The target was a carrier domain-containing protein.

Target sequence: MAKVLRDLREREIRLLDELASTLEAPPHLISLISSVLSRQTDVKTEHLQPTDDLWAAGLTSLESVRVMIGLEDELGIEFPTSLLARNTFGSIAAIAEAIGGLLAGTSNTAEGQVGR

Starting minibinder sequence: NSRRRRRRPVTKAEEDAAIERAAPIAIPVVARRLASGSLPPSPEAVSRLRTHLITFIADDIIDNL

All structures were computed, and every outcome came from a prediction of interface quality rather than a measurement.

Trial 1 changed the binder's Ile57 to Leu and Asp60 to Ser, and scored far below the start, which remained the working design. Ile57 had rested against target Leu62 and Val65, while Asp60 had hydrogen-bonded to the backbone of target Ser61 and formed a salt bridge with Arg86. The variant could not be placed reliably on the target. Serine cannot form that bridge, though the differently branched leucine may also have contributed.

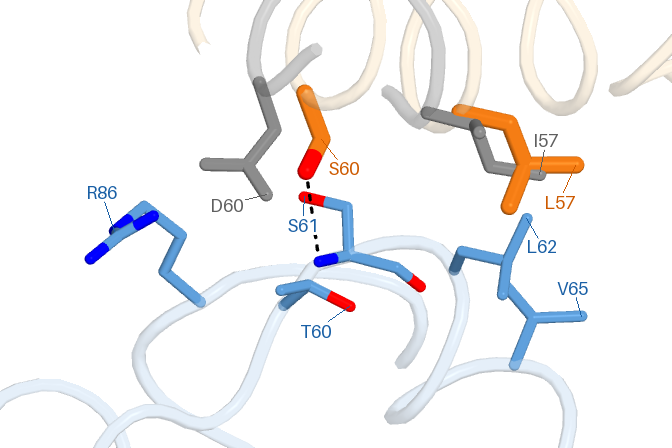
Binder Ile57 to Leu and Asp60 to Ser, with old side chains gray, new ones orange, and target Ser61, Leu62, Val65 and Arg86 blue. Dashes in these pictures mark polar contacts in a single prediction; only those that persist from model to model count as bonds in the text.

In trial 2, Ile25 to Lys with Val29 to Leu scored far below the working design. The original residues, on the binder's first helix, had covered target Leu62, Val65, Met68 and Ile69. No dependable pose emerged, but a charge probably suited this hydrophobic patch poorly, and leucine may have crowded it.

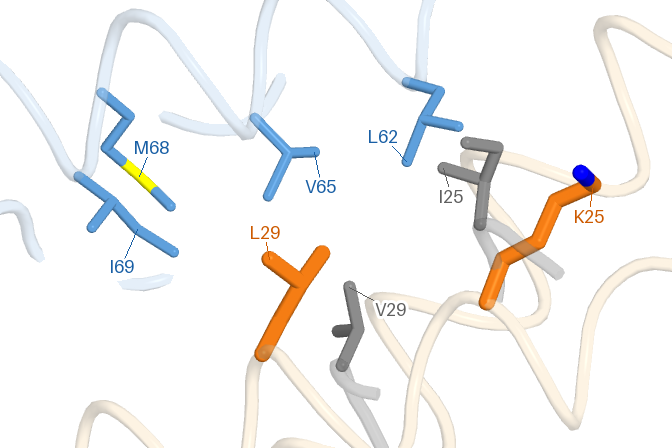
Ile25 to Lys and Val29 to Leu beside target Leu62, Val65, Met68 and Ile69.

Trial 3 paired Arg32 to Glu with His52 to Ala and scored far below the working design. Arg32 had formed salt bridges with target Glu72 and Asp73, and His52 had touched target Thr81 and hydrogen-bonded to the Leu84 backbone. The new contacts were uncertain, but glutamate would be expected to repel the acidic pair, and alanine's side chain cannot hydrogen-bond.

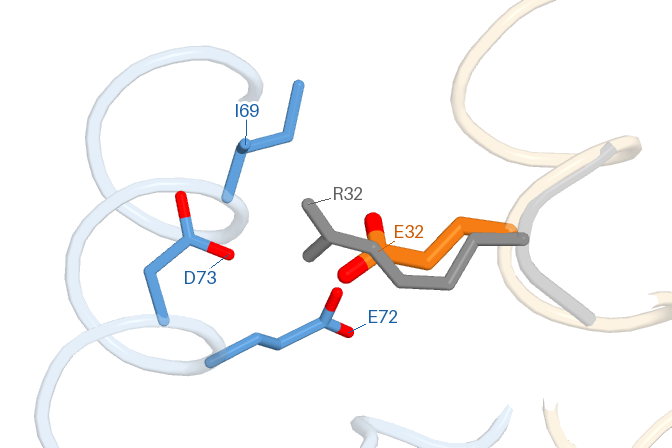
Arg32 to Glu, overlaid on the earlier pose, near target Ile69, Glu72 and Asp73.

Arg33 to Ala and Ser38 to Pro put trial 4 far below the working design. Arg33 had paired with target Glu72, lain against Glu78 and hydrogen-bonded to the Phe79 backbone. Ser38, in a binder loop, had hydrogen-bonded to target Glu78. Neither replacement offered a polar side chain, which may explain why the variant found no clear position.

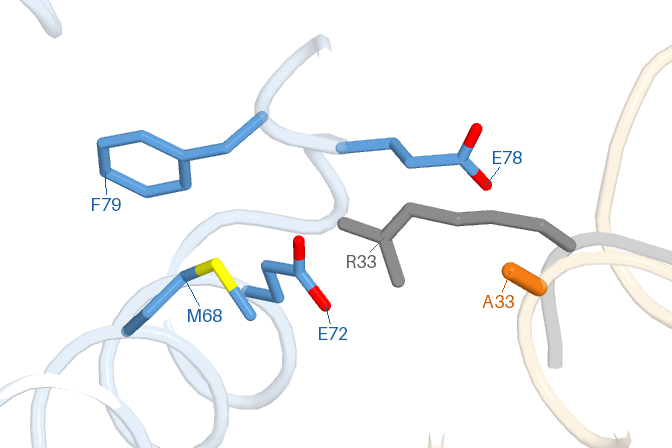
Arg33 to Ala, overlaid on the earlier pose, near target Glu72, Glu78 and Phe79.

Trial 5, His52 to Asn and Leu53 to Met, scored far below the working design. Both original residues had met target Leu84 from the binder's second helix. The modelled complex was unreliable, but the shorter asparagine may have missed histidine's backbone hydrogen bond, and flexible methionine may have packed less snugly.

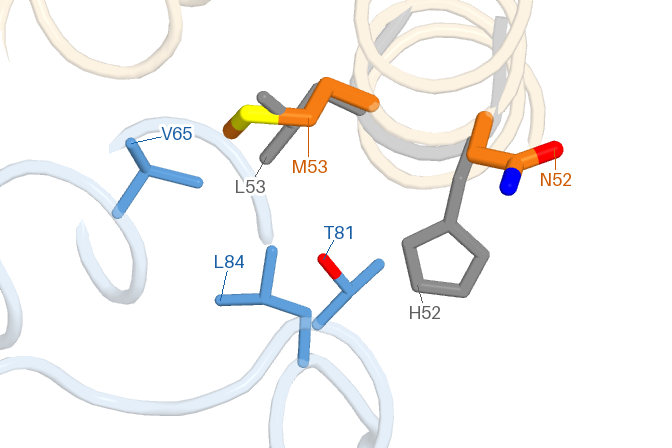
His52 to Asn and Leu53 to Met beside target Val65, Thr81 and Leu84.

With Arg32 to Glu and Phe56 to Gln, trial 6 scored far below the working design. Phe56 had nestled among target Ser61, Val65, Leu84, Ala85 and Arg86, its backbone hydrogen-bonding to Ser61. The variant had no settled pose. Losing the ring and reversing the charge opposite target Glu72 and Asp73 were both plausible causes.

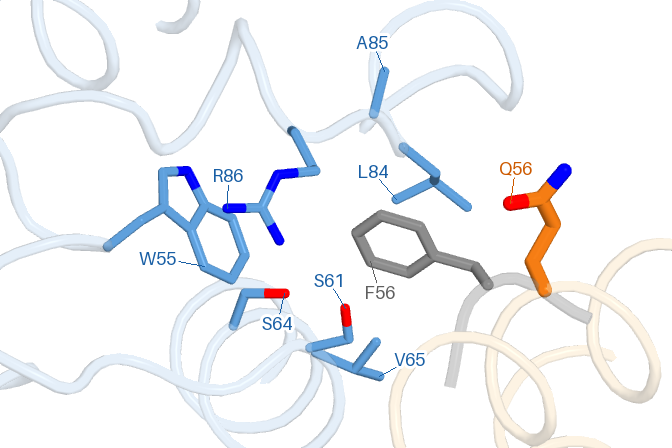
Phe56 to Gln, overlaid on the earlier pose, among target Ser61, Val65, Leu84, Ala85 and Arg86.

Trial 7 combined Ser38 to Ala with Phe56 to Leu, scoring far below the working design. Its contacts could not be established. Alanine lacked the hydroxyl that had reached target Glu78, and leucine, although hydrophobic, probably filled less of the space by target Val65 and Leu84 than the ring had.

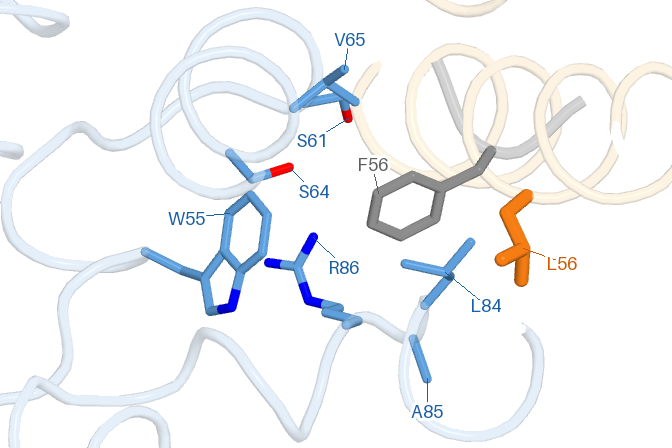
Phe56 to Leu among target Ser61, Val65, Leu84 and Ala85.

In trial 8, Leu49 to Glu and Asp60 to Glu scored far below the working design. Leu49 had leaned on target Thr81, where a charge may have been costly to bury. Glu60 kept the acid, but its extra length may have spoiled the fit to target Ser61 and Arg86. The pose was too uncertain to check either idea.

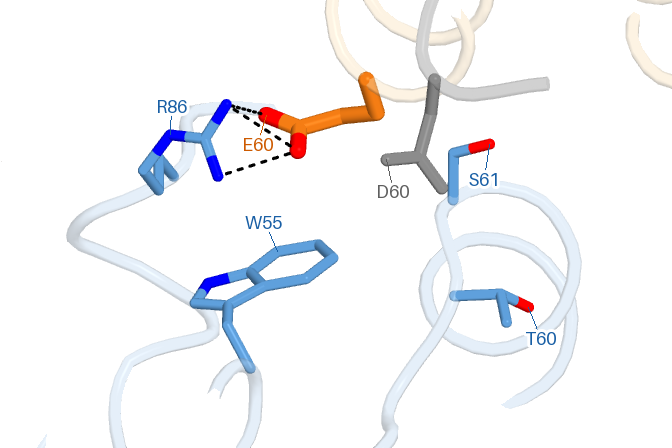
Asp60 to Glu near target Trp55, Thr60, Ser61 and Arg86.

Trial 9 introduced Arg33 to Tyr and Phe56 to Leu, and the result scored far below the working design. No convincing complex was predicted. Tyrosine could not reproduce the salt bridge to target Glu72, and position 56 again lost its ring, so either substitution could have been responsible.

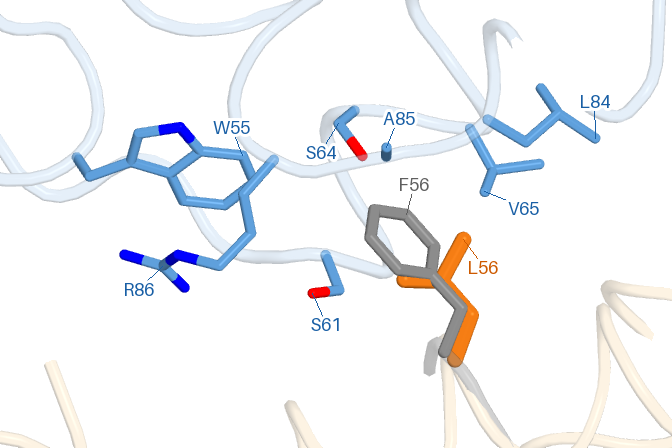
Phe56 to Leu, overlaid on the earlier pose, among target Ser61, Val65, Leu84 and Ala85.

Thr51 to Phe and Phe56 to Glu left trial 10 far below the working design. Thr51 had made no consistent target contact. Although the variant's placement was unresolved, the likelier cause was the acid replacing a ring beside the target's nonpolar Val65 and Leu84.

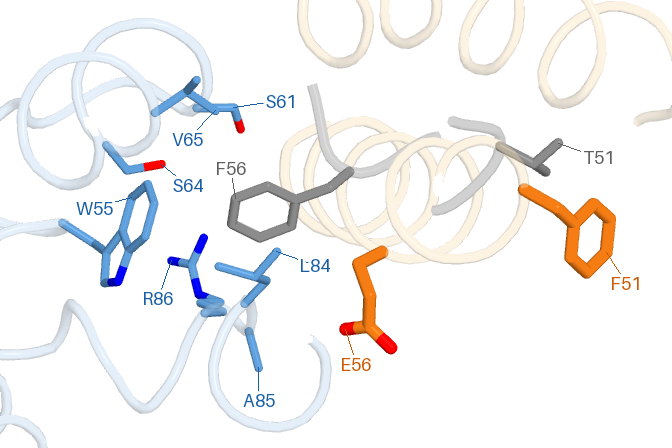
Thr51 to Phe and Phe56 to Glu, with target Ser61, Val65, Leu84 and Arg86.

Trial 11 changed Phe56 to Pro and Asp60 to Tyr and scored far below the working design. It gave no trustworthy pose. The pair removed both the ring that had met target Leu84 and the charge that had met Arg86, and proline may also have distorted the binder's second helix.

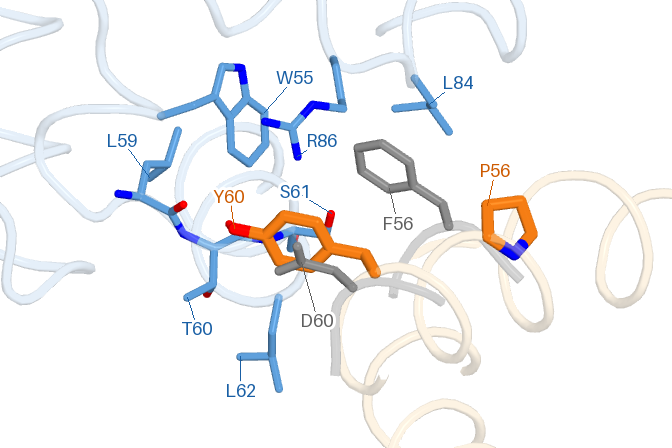
Phe56 to Pro and Asp60 to Tyr, overlaid on the earlier pose, near target Trp55, Ser61, Leu84 and Arg86.

Trial 12, Ala13 to Glu with Thr55 to Pro, scored far below the working design. Neither original residue had steadily touched the target, and the variant could not be positioned, so contacts did not explain the result. Proline lacks the backbone hydrogen that helices rely on and may have disrupted the turn carrying binder Phe56.

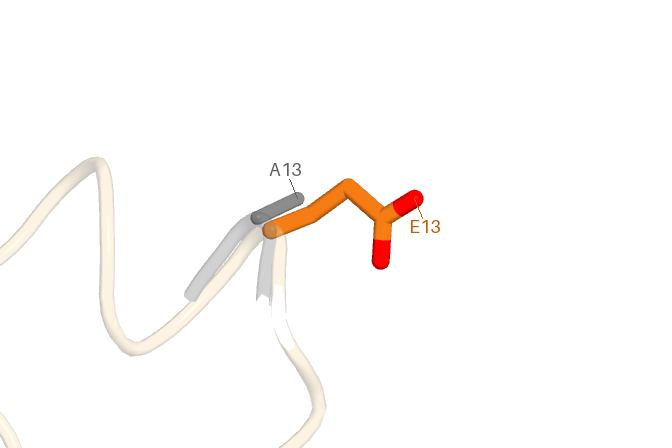
Ala13 to Glu, overlaid on the earlier pose, with no target residue close enough to draw.

In trial 13, Ile25 to Thr and Phe56 to Tyr scored above the working design, and both substitutions were carried forward. Tyr56 kept the backbone hydrogen bond to target Ser61 and the packing against Ser61, Val65, Leu84 and Ala85. It lost contact with target Arg86 but added a hydrogen bond to Ser64. The smaller Thr25 still touched target Val65 but no longer Leu62. Adding a hydroxyl while keeping the ring was the likelier benefit, though neither substitution was tested alone.

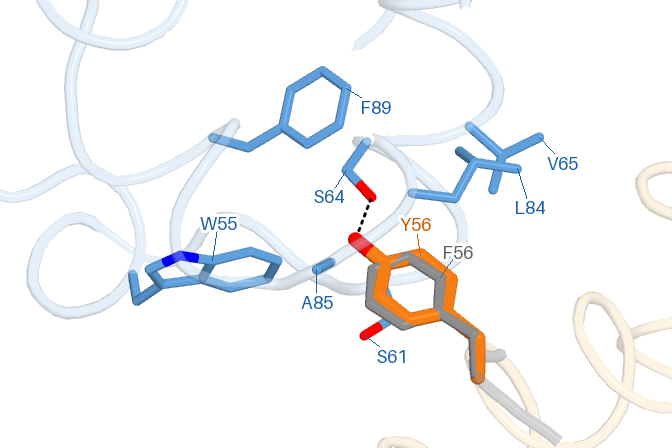
Phe56 to Tyr among target Ser61, Ser64, Val65, Leu84 and Ala85.

Trial 14 paired Arg32 to Glu with Leu49 to Asn and scored far below the new working design. Arg32 had lain against target Ile69 while bridging to Glu72 and Asp73, and Leu49 had covered target Thr81. With no reliable pose to inspect, charge repulsion remained a likely cause, perhaps compounded by lost nonpolar packing.

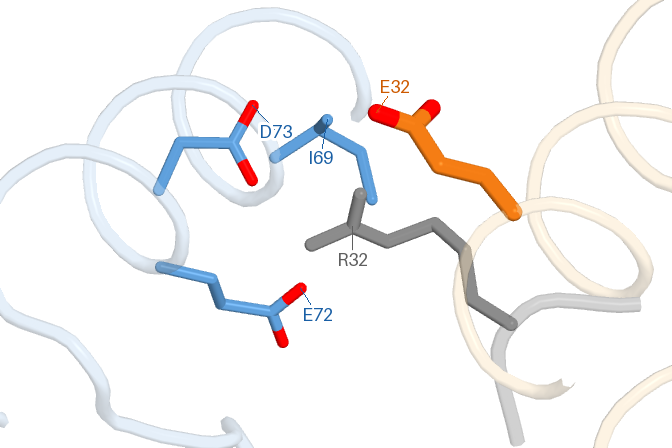
Arg32 to Glu near target Ile69, Glu72 and Asp73.

With Ile27 to Glu and Pro28 to Ile, trial 15 scored above the working design and replaced it. Position 27 had no lasting target contact before or after, and Ile28 only grazed target Ile69, which proline had not steadily reached. Elsewhere, binder Thr25 gained contact with target Leu62. Removing proline may have steadied the first helix, but these small contact changes did not establish a cause.

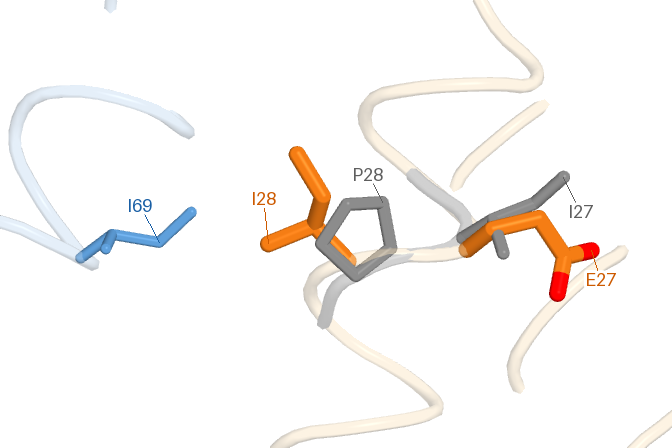
Ile27 to Glu and Pro28 to Ile, with target Ile69.

Trial 16, Thr25 to Phe and Asp60 to Thr, scored far below the working design. Phe25 met target Leu62 and Val65, as threonine had. Thr60 still touched target Ser61 but lost both the hydrogen bond to its backbone and the salt bridge with Arg86. Those losses probably outweighed a new hydrogen bond from binder His52 to the backbone of target Thr81.

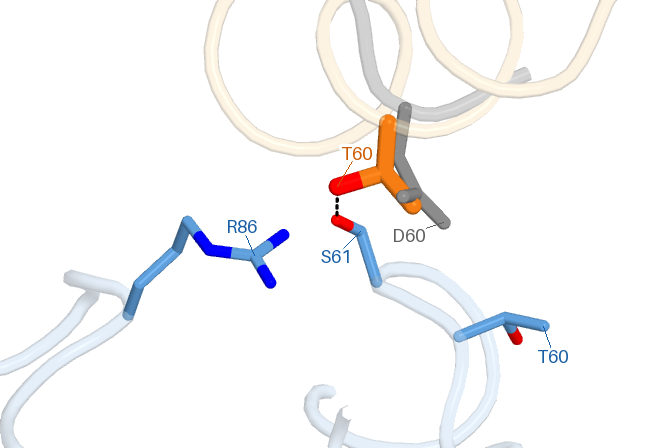
Asp60 to Thr near target Thr60, Ser61 and Arg86.

Trial 17 changed Ser38 to Tyr and Asp60 to Leu, scoring far below the working design. Tyr38 lay against target Glu78 without serine's hydrogen bond, and Leu60 touched target Trp55, Ser61 and Arg86 without aspartate's polar interactions. Binder Tyr56 lost its contacts with target Ser61, which hydrogen-bonded to the backbone of binder Ile57 instead, and binder His52 gained a bond to the target's Thr81 backbone. Packing apparently could not replace the polar pairings.

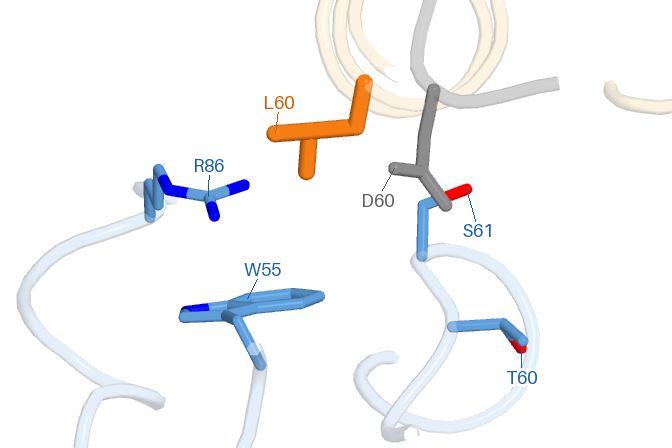
Asp60 to Leu near target Trp55, Thr60, Ser61 and Arg86.

The best design overall came from trial 15 and scored far above the start, with a confidently predicted interface. It carried Ile25 to Thr, Ile27 to Glu, Pro28 to Ile and Phe56 to Tyr.

Final sequence: NSRRRRRRPVTKAEEDAAIERAAPTAEIVVARRLASGSLPPSPEAVSRLRTHLITYIADDIIDNL

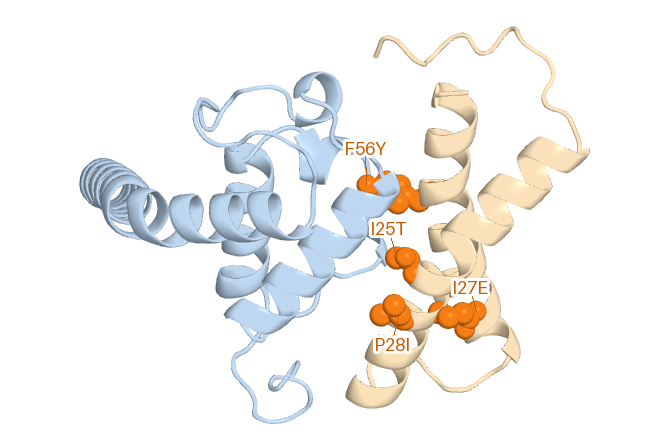
The final complex, with the target pale blue, the binder pale orange and side chains that differ from the start as orange spheres.

The predictions favored a binder with nonpolar packing bordered by well-matched polar groups, although paired substitutions left each position's share an inference. On the second helix, they favored an aromatic ring at 56, particularly a tyrosine reaching target Ser64, and a short acid, aspartate, at 60 for target Ser61 and Arg86. Binder Leu49, His52 and Leu53 covered target Thr81 and Leu84, with histidine adding a hydrogen bond. Uncharged, branched side chains at binder positions 25, 29 and 57 suited the target's Leu62, Val65, Met68 and Ile69 patch. Arginines at 32 and 33 and serines at 36 and 38 complemented the target's acidic Glu72, Asp73 and Glu78.

The predictions disfavored designs that put an acid at 32, placed charges at packing positions 25, 49 or 56, removed the ring at 56, or introduced proline into the second helix. They also disfavored every tested design that replaced Arg33, Ser38, His52 or Asp60, even where aspartate only became glutamate.